# Building a minibinder around a phenylalanine

A phenylalanine sits on a helix at the heart of this binding site, with leucines, an isoleucine and several arginines nearby. The target is a DUF7793 domain-containing protein from Myxococcales, and its partner is a 63-residue minibinder. Every structure here is predicted, and every statement about binding is inferred from those predictions, not measured.

Target sequence: MTSEPASVPPSWSPVGATCNTQYFLVGDDILIVYPNPGSVDDGASARENVAFQMGLAQKLGRPLGFVVVVSSLTSQDAEARRVYAAGMLPERSLGAALVVQNPLSRAIASFFLGLTKPKIPTKIVSSIEEGIASFEEVARPERWS

Starting binder: SRETVEEVLERVAAEGEPFITRRWELDGHTNYALENDERILLIVADEDDRVLYKEAFPISAVQ

A model of the two together, with the target as the first chain:
Amino acid sequence: MTSEPASVPPSWSPVGATCNTQYFLVGDDILIVYPNPGSVDDGASARENVAFQMGLAQKLGRPLGFVVVVSSLTSQDAEARRVYAAGMLPERSLGAALVVQNPLSRAIASFFLGLTKPKIPTKIVSSIEEGIASFEEVARPERWS
Amino acid sequence: SRETVEEVLERVAAEGEPFITRRWELDGHTNYALENDERILLIVADEDDRVLYKEAFPISAVQ
Repeated sequence: MTSEPASVPPSWSPVGATCNTQYFLVGDDILIVYPNPGSVDDGASARENVAFQMGLAQKLGRPLGFVVVVSSLTSQDAEARRVYAAGMLPERSLGAALVVQNPLSRAIASFFLGLTKPKIPTKIVSSIEEGIASFEEVARPERWS
Repeated sequence: SRETVEEVLERVAAEGEPFITRRWELDGHTNYALENDERILLIVADEDDRVLYKEAFPISAVQ
């Protein structure tokens, strides 16, 4: 029996899962990307996750802000990083907030961020709440139909 | 006592391999990445350029 996170706030609406990640929608357009604790991200899982995230934005007809709980992952290989960099579309994305709490882990995350140079605005935050708040000032384009 | 970034750079340079250095700031720390054909050495330094953390990654980890 697979365990869930300790608790899921009532404001988080479950919207699906992939082989290694659970997804929750907050408000109209913030997607919590929550890797299964201890999981590994490789090219195959990254392709599944990109398809889910970009597919959901398309289905909803609006770009999403992604709050990614990086600390849940055990590892992510270079192919996975390339898949996300190539697959996350600026027209379907408000941006990404990568949740990393440990100060040294934040430096490691910033190193990999500088190498991959994602096409979407990407920042490192210290909490899920900070990640959600970081999208408050981001302009929302008109919904497409 | 912690070594300085300069001491690490001198040690790497003494190995004779050319490398590229990247530098950026985050959370009051200065970060350095020293890259050659085999690996990348990440250095996290405090405001006095003392090494807080360093870790090497094989070049394959970034391909």

That phenylalanine is the target's Phe111, initially covered by binder residues Trp24, Ala33, Ile40, Leu42 and Phe57. Binder Asp27 forms a salt bridge with target Arg106, and the backbone of the binder's tail hydrogen-bonds to target Arg81 and Arg82.

Each round makes changes to the reference, the best design so far, and is judged against it. All changes are in the binder, and residues numbered above 63 belong to the target.

## The loops and outer strands

Q: In round 1, what do Asp27Asn, Ile40Met and Ser60Lys do to the starting design?

A: Predicted affinity falls. The variant has no reliable placement on the target, so its new contacts are unknown. Neutral asparagine cannot keep the salt bridge to Arg106, a possible cost, though Ile40's fit against Phe111 is altered too.

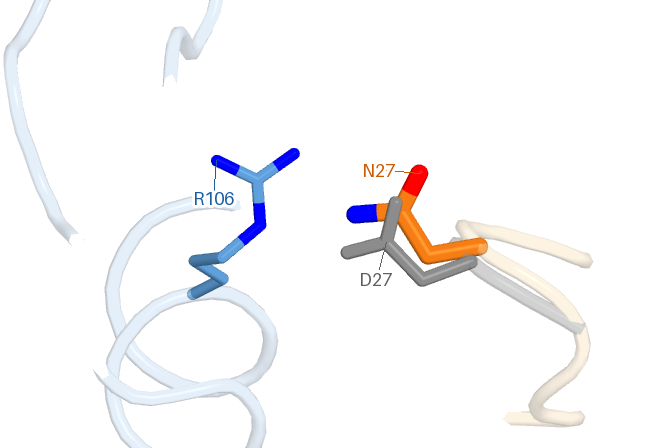
Asp27Asn overlaid on the reference pose near Arg106, with the old side chain gray, the new one orange and the target blue. Only one of the repeated predictions is pictured each time, with dashes for its possible hydrogen bonds; only those that persist from model to model count as bonds in the text.

Q: What if Asp27Asn comes with Leu26Glu and Ile40Leu instead?

A: This is also a poorer predicted binder, and its position is uncertain. Both Leu26's packing and Asp27's charge pairing with target Arg106 are at risk, which may explain the decline.

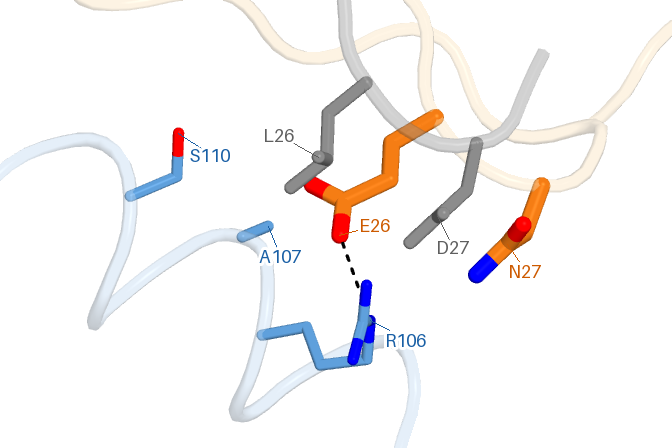
Leu26Glu and Asp27Asn beside target Arg106, Ala107 and Ser110.

Q: How does the pair Asp27Ser and Phe57Pro fare?

A: Computed binding goes down, with no dependable complex. Serine lacks the charge that pairs with Arg106. Proline removes a ring lying against Phe111 and Phe112, and may also disturb the binder's fourth strand.

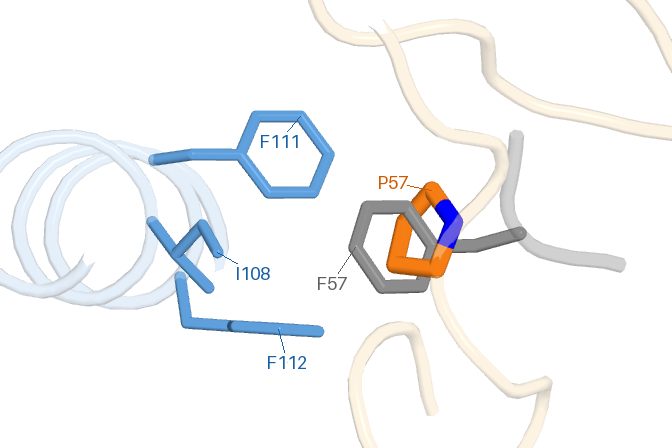
Phe57Pro overlaid on the reference pose, with target Ile108, Phe111 and Phe112.

Q: What follows from Ala33Asp, Tyr53Val and Val62Glu?

A: The modelled interaction gets weaker, and no clear arrangement emerges. In the reference, Ala33 meets Phe111 and Val62 meets Phe112 and Leu115, oily surfaces that probably suit carboxylates poorly. Valine also has less reach than Tyr53 toward Leu104 and Ile108.

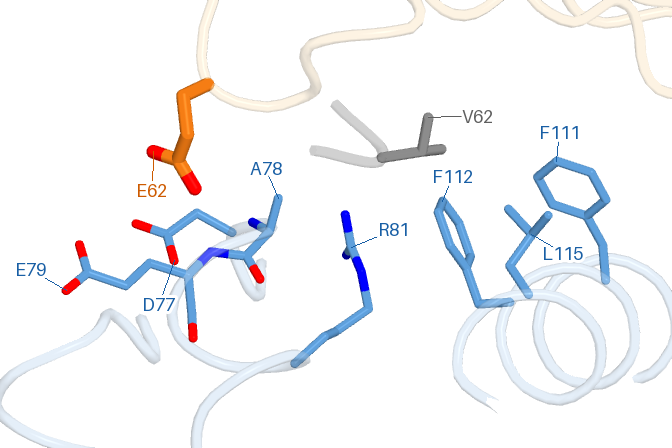
Val62Glu on the reference pose, among target residues including Arg81, Phe112 and Leu115.

Q: Where do Asn31His and Gln63Asn take the design?

A: It is predicted to bind more weakly and cannot be placed with confidence. Asn31 only grazes Ala107 and Ser110, and Gln63 bonds to Arg82 through backbone, so the contacts offer little explanation. The starting design remains the reference.

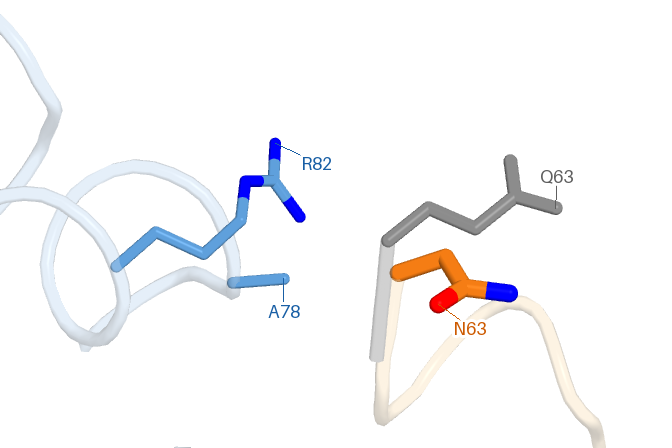
Gln63Asn near target Ala78 and Arg82.

## The sheet facing Phe111

Q: Round 6 brings Glu35Ile, Leu42Phe and Gln63Met. What happens?

A: Predicted affinity rises sharply, and all three changes enter the new reference. Glu35 had no lasting contact, whereas Ile35 rests on Phe111. Phe42 presents a larger, aromatic surface to leucine's former partners, Ile108 and Phe111. Met63 trades the backbone bond to Arg82 for packing against Leu115. Trp24 stops packing against Ser110 but keeps its hydrogen bond there. Fuller nonpolar coverage is a likely cause, though no single change can take the credit.

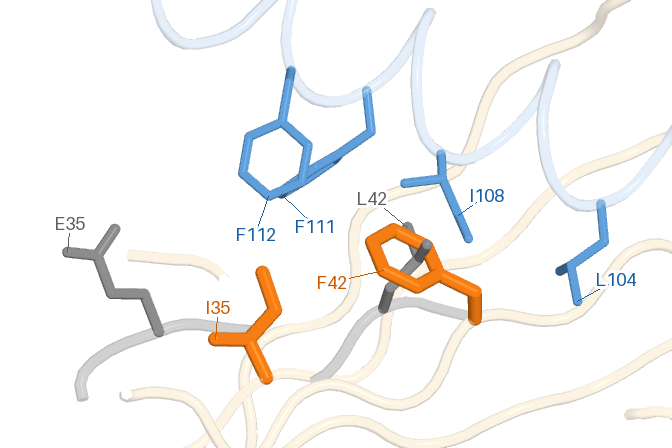
Leu42Phe and Glu35Ile with target Leu104, Ile108, Phe111 and Phe112.

Q: How does this reference respond to Arg23Pro and Asn31Met?

A: Computed binding goes down steeply, leaving the pose unresolved. Arg23 has no steady target partner, but proline lacks a backbone NH and could distort the strand carrying Trp24. Replacing Asn31, now against Ala107, may also matter.

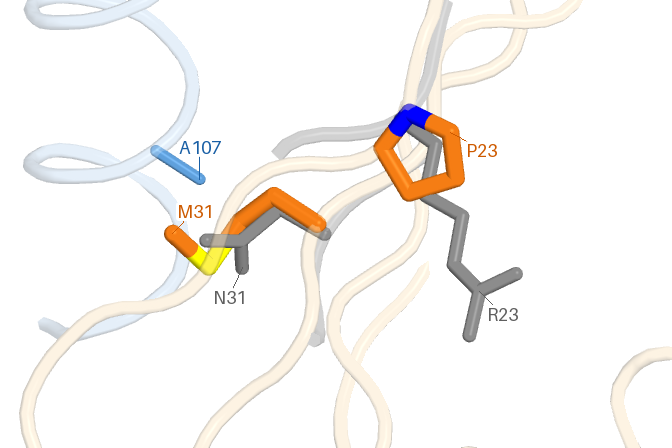
Asn31Met and Arg23Pro superimposed on the reference pose, with target Ala107.

Q: What about Trp24Leu, His29Met and Met63Thr?

A: The result is a far poorer predicted binder with no trustworthy placement. Trp24 lies against Ala107 and Phe111 while hydrogen-bonding to Ser110, a combination leucine's side chain cannot supply. His29's contact with Pro103 and Met63's with Leu115 may suffer as well.

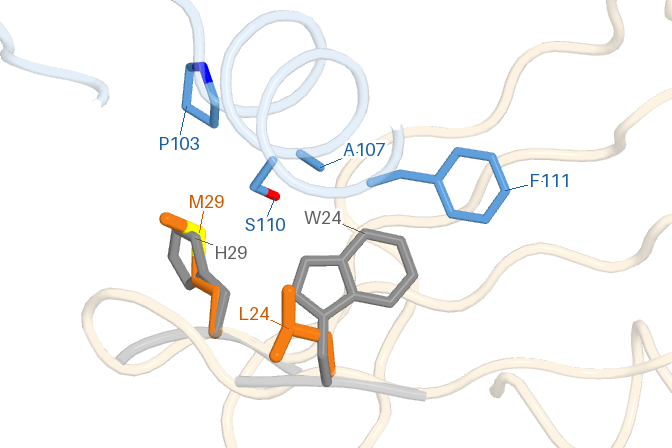
His29Met and Trp24Leu on the reference pose, with target Pro103, Ala107, Ser110 and Phe111.

Q: What is the effect of Leu26Phe with Tyr53Arg?

A: Predicted affinity stays about level, and neither change is kept. Phe26 retains the contact with Arg106 and adds Ser110 and Ile124. Arg53 gives up tyrosine's packing against Pro103 and only brushes Leu104. A gain and a loss may cancel, or both may be minor.

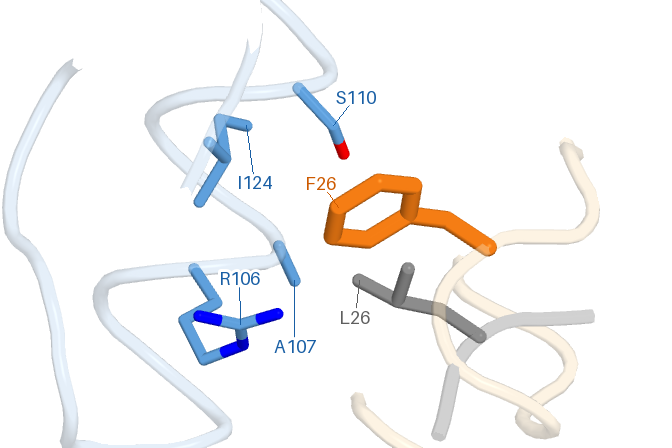
Leu26Phe with target Arg106, Ala107, Ser110 and Ile124.

Q: And Arg22Trp with Tyr53Asn?

A: The modelled interaction gets much weaker. Trp22 contacts Phe111, as Arg22 does in the reference, while Asn53 leaves Pro103 and skims Leu104. Arg53 showed the same pattern without a net penalty, so the contacts alone do not explain this drop.

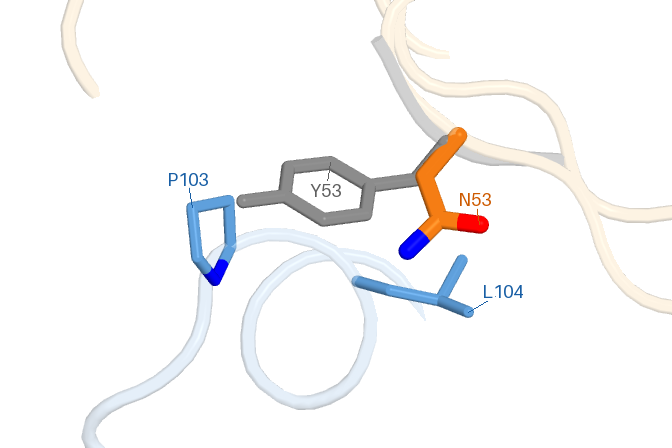
Tyr53Asn beside target Pro103 and Leu104.

## The central strand

Q: In round 11, what comes of Ala33Phe, Ile40Lys and Val44Ala?

A: Predicted affinity falls a long way, and the complex is poorly defined. Ala33 and Ile40 both touch Phe111, where a bulky ring might crowd and lysine might bury a charge. Alanine at 44 also offers Leu104 less surface than valine does.

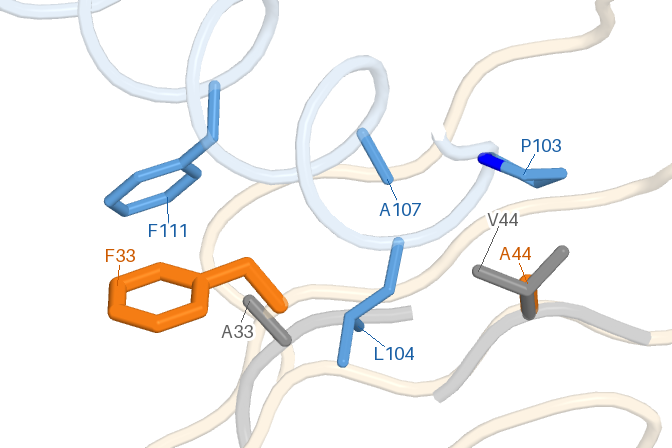
Val44Ala and Ala33Phe on the reference pose, with target Pro103, Leu104, Ala107 and Phe111.

Q: How do Phe42Leu and Val44Ile compare with the reference?

A: The variant is predicted to bind far more weakly, without a settled pose. Restoring leucine removes the ring against Ile108 and Phe111, suggesting that Phe42 contributed in round 6. However, isoleucine's extra carbon beside Leu104 could also be responsible.

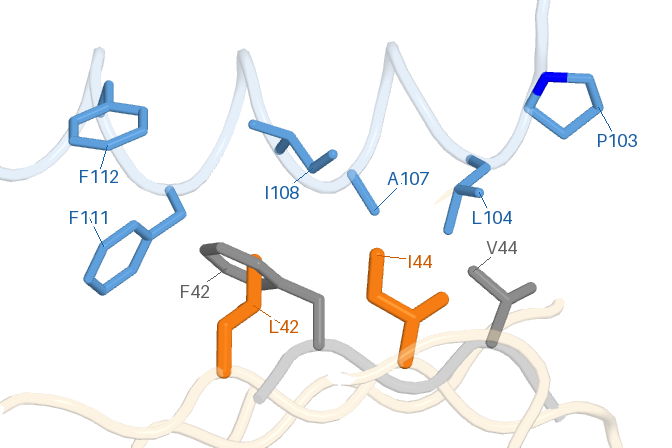
Phe42Leu and Val44Ile with target residues including Leu104, Ile108 and Phe111.

Q: What do Phe42Tyr, Glu55Gly and Phe57Pro produce?

A: They make a much poorer predicted binder, whose contacts cannot be read reliably. Tyrosine may push a hydroxyl into the nonpolar patch. Glycine and proline remove the side chains touching Leu104 and Ile108, respectively, and both tend to destabilize strands.

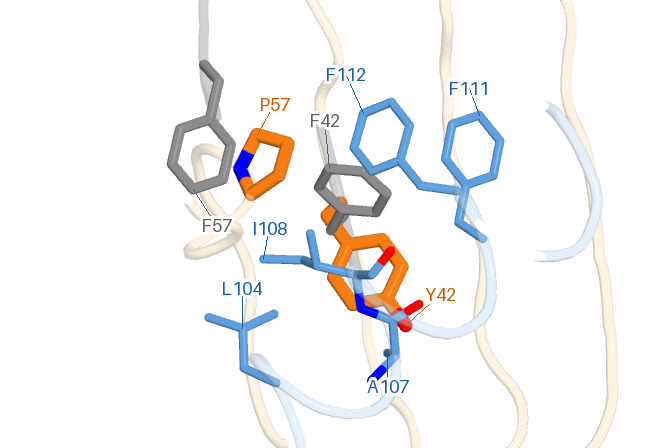
Phe42Tyr and Phe57Pro overlaid on the reference pose, near target Ile108, Phe111 and Phe112.

Q: What happens with two methionines, Arg22Met and Phe42Met?

A: Computed binding goes down heavily, and no convincing pose appears. Both original residues touch Phe111, and Phe42 also meets Ile108. Leucine, tyrosine and methionine at 42 all accompany large losses, hinting that a plain aromatic ring fits best, although none is tested alone.

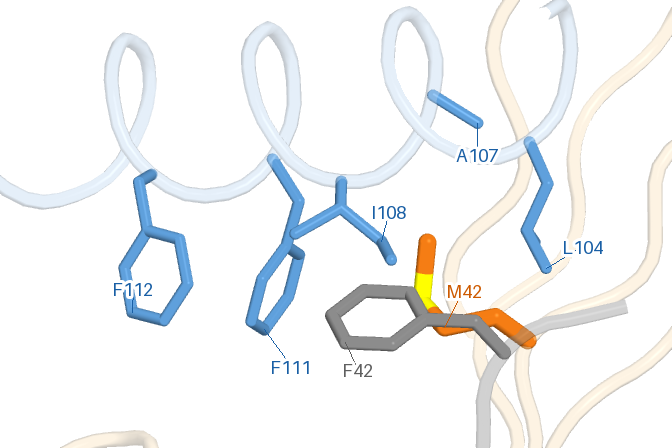
Phe42Met with target Leu104, Ala107, Ile108, Phe111 and Phe112.

## The tail beside Phe112

Q: Round 15 combines Arg11Ala and Ala61Phe. What is the outcome?

A: The design is predicted to bind far more tightly, and both changes are carried forward. Ala61 hardly reached Arg81, whereas Phe61 makes a backbone hydrogen bond to it and packs against Ile108 and Phe112. Position 11, in the binder's helix, has no steady target contact before or after, so Phe61 is the likelier contributor.

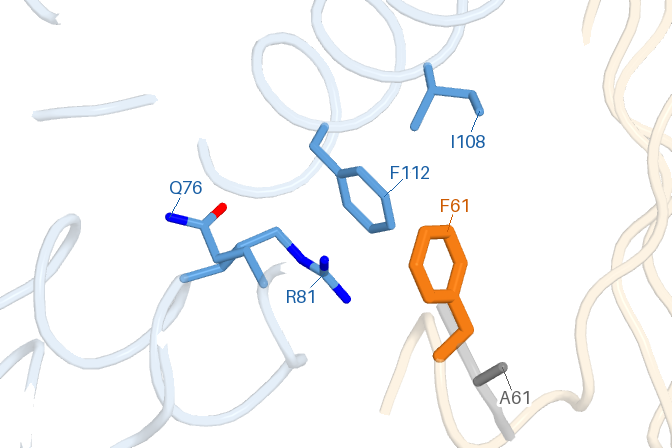
Ala61Phe with target Gln76, Arg81, Ile108 and Phe112.

Q: From there, what do Tyr53Trp and Phe61Glu do?

A: The modelled interaction gets weaker. Trp53 keeps tyrosine's contacts with Pro103 and Leu104, but Glu61 only grazes Ala78 and Arg81. Val62 gains a backbone bond to Arg81 and Met63 regains Leu115, apparently too little to replace the ring against Ile108 and Phe112.

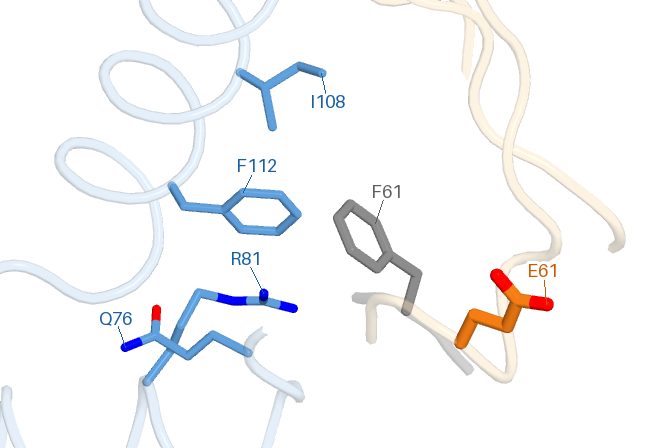
Phe61Glu with target Gln76, Arg81, Ile108 and Phe112.

Q: How about His29Leu, Ile35Met and Met63Trp?

A: Computed binding is essentially unchanged, so the reference stands. Leu29 makes less contact with Pro103 than histidine does, Met35 still covers Phe111, and Trp63 keeps the backbone bond to Arg82 while adding Leu115. These positions seem to allow some nonpolar variation.

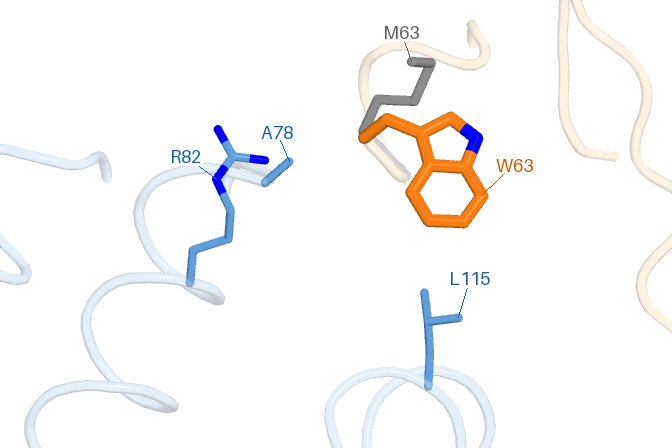
Met63Trp near target Ala78, Arg82 and Leu115.

## The edge around Pro103 and Arg106

Q: What if His29Leu is paired with Leu26Lys?

A: Predicted affinity falls sharply, and the binder's placement becomes uncertain. His29Leu, beside Pro103, was tolerated in different company, which points toward Lys26. It replaces leucine's nonpolar packing against Arg106 with a side chain of the same charge as that arginine.

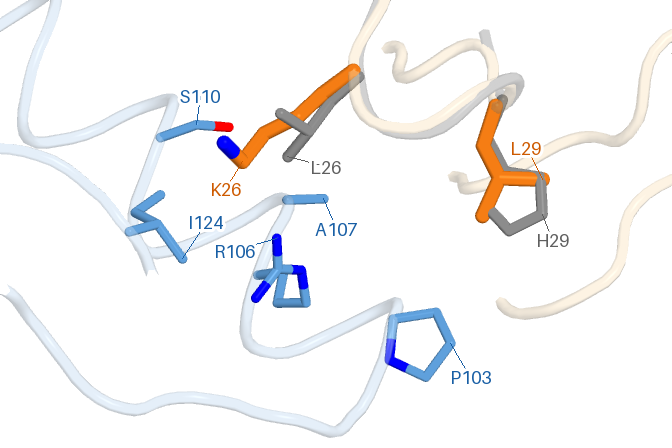
Leu26Lys and His29Leu on the reference pose, with target residues including Pro103 and Arg106.

Q: What results from Leu26Asp, Ile40Val and Val44Trp?

A: The modelled interaction gets far weaker, with no reliable geometry. Charges of either sign at 26 accompany losses, suggesting that packing against Arg106 matters more there than charge pairing. Still, valine may cover Phe111 less well, and tryptophan may crowd Leu104.

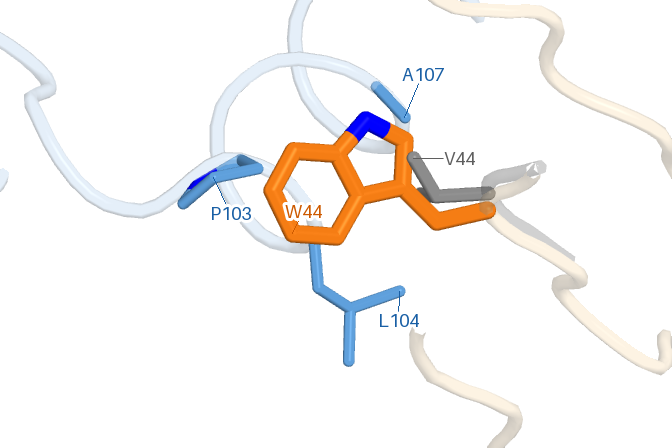
Val44Trp overlaid on the reference pose, with target Pro103, Leu104 and Ala107.

## The whole interface

The best design is the reference from round 15, carrying Arg11Ala, Glu35Ile, Leu42Phe, Ala61Phe and Gln63Met. It is a far better predicted binder than the start, and its interface is modelled with confidence.

Final binder: SRETVEEVLEAVAAEGEPFITRRWELDGHTNYALINDERILFIVADEDDRVLYKEAFPISFVM

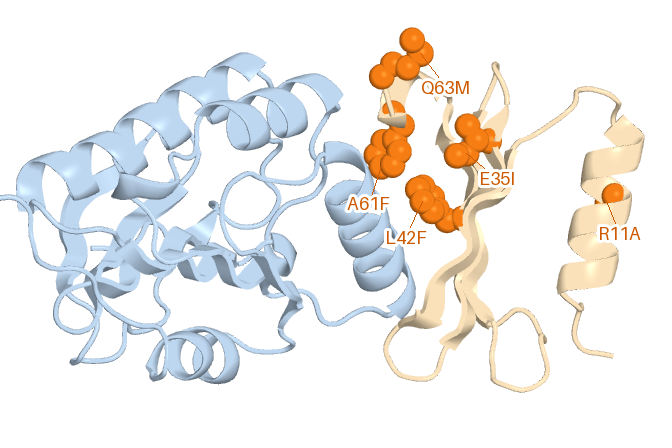
The final complex, with the target pale blue, the binder pale orange and side chains that differ from the start as orange spheres.

The predictions favor broad nonpolar coverage of the target's Ile108, Phe111 and Phe112. On the binder, that means phenylalanines at 42 and 61, supported by small Ala33, hydrophobic side chains at 35, 40, 57 and 62, and Trp24, which also hydrogen-bonds to target Ser110. At the edges, they favor leucine or phenylalanine at 26 and aspartate at 27 for target Arg106, compact Val44 for Leu104, and a tail whose backbone reaches Arg81 and Arg82.

They disfavor charges at binder positions 26, 33, 40, 61 and 62, prolines in the strands, and large rings at 33 or 44. Because the changes always come in groups, each of these preferences remains an inference.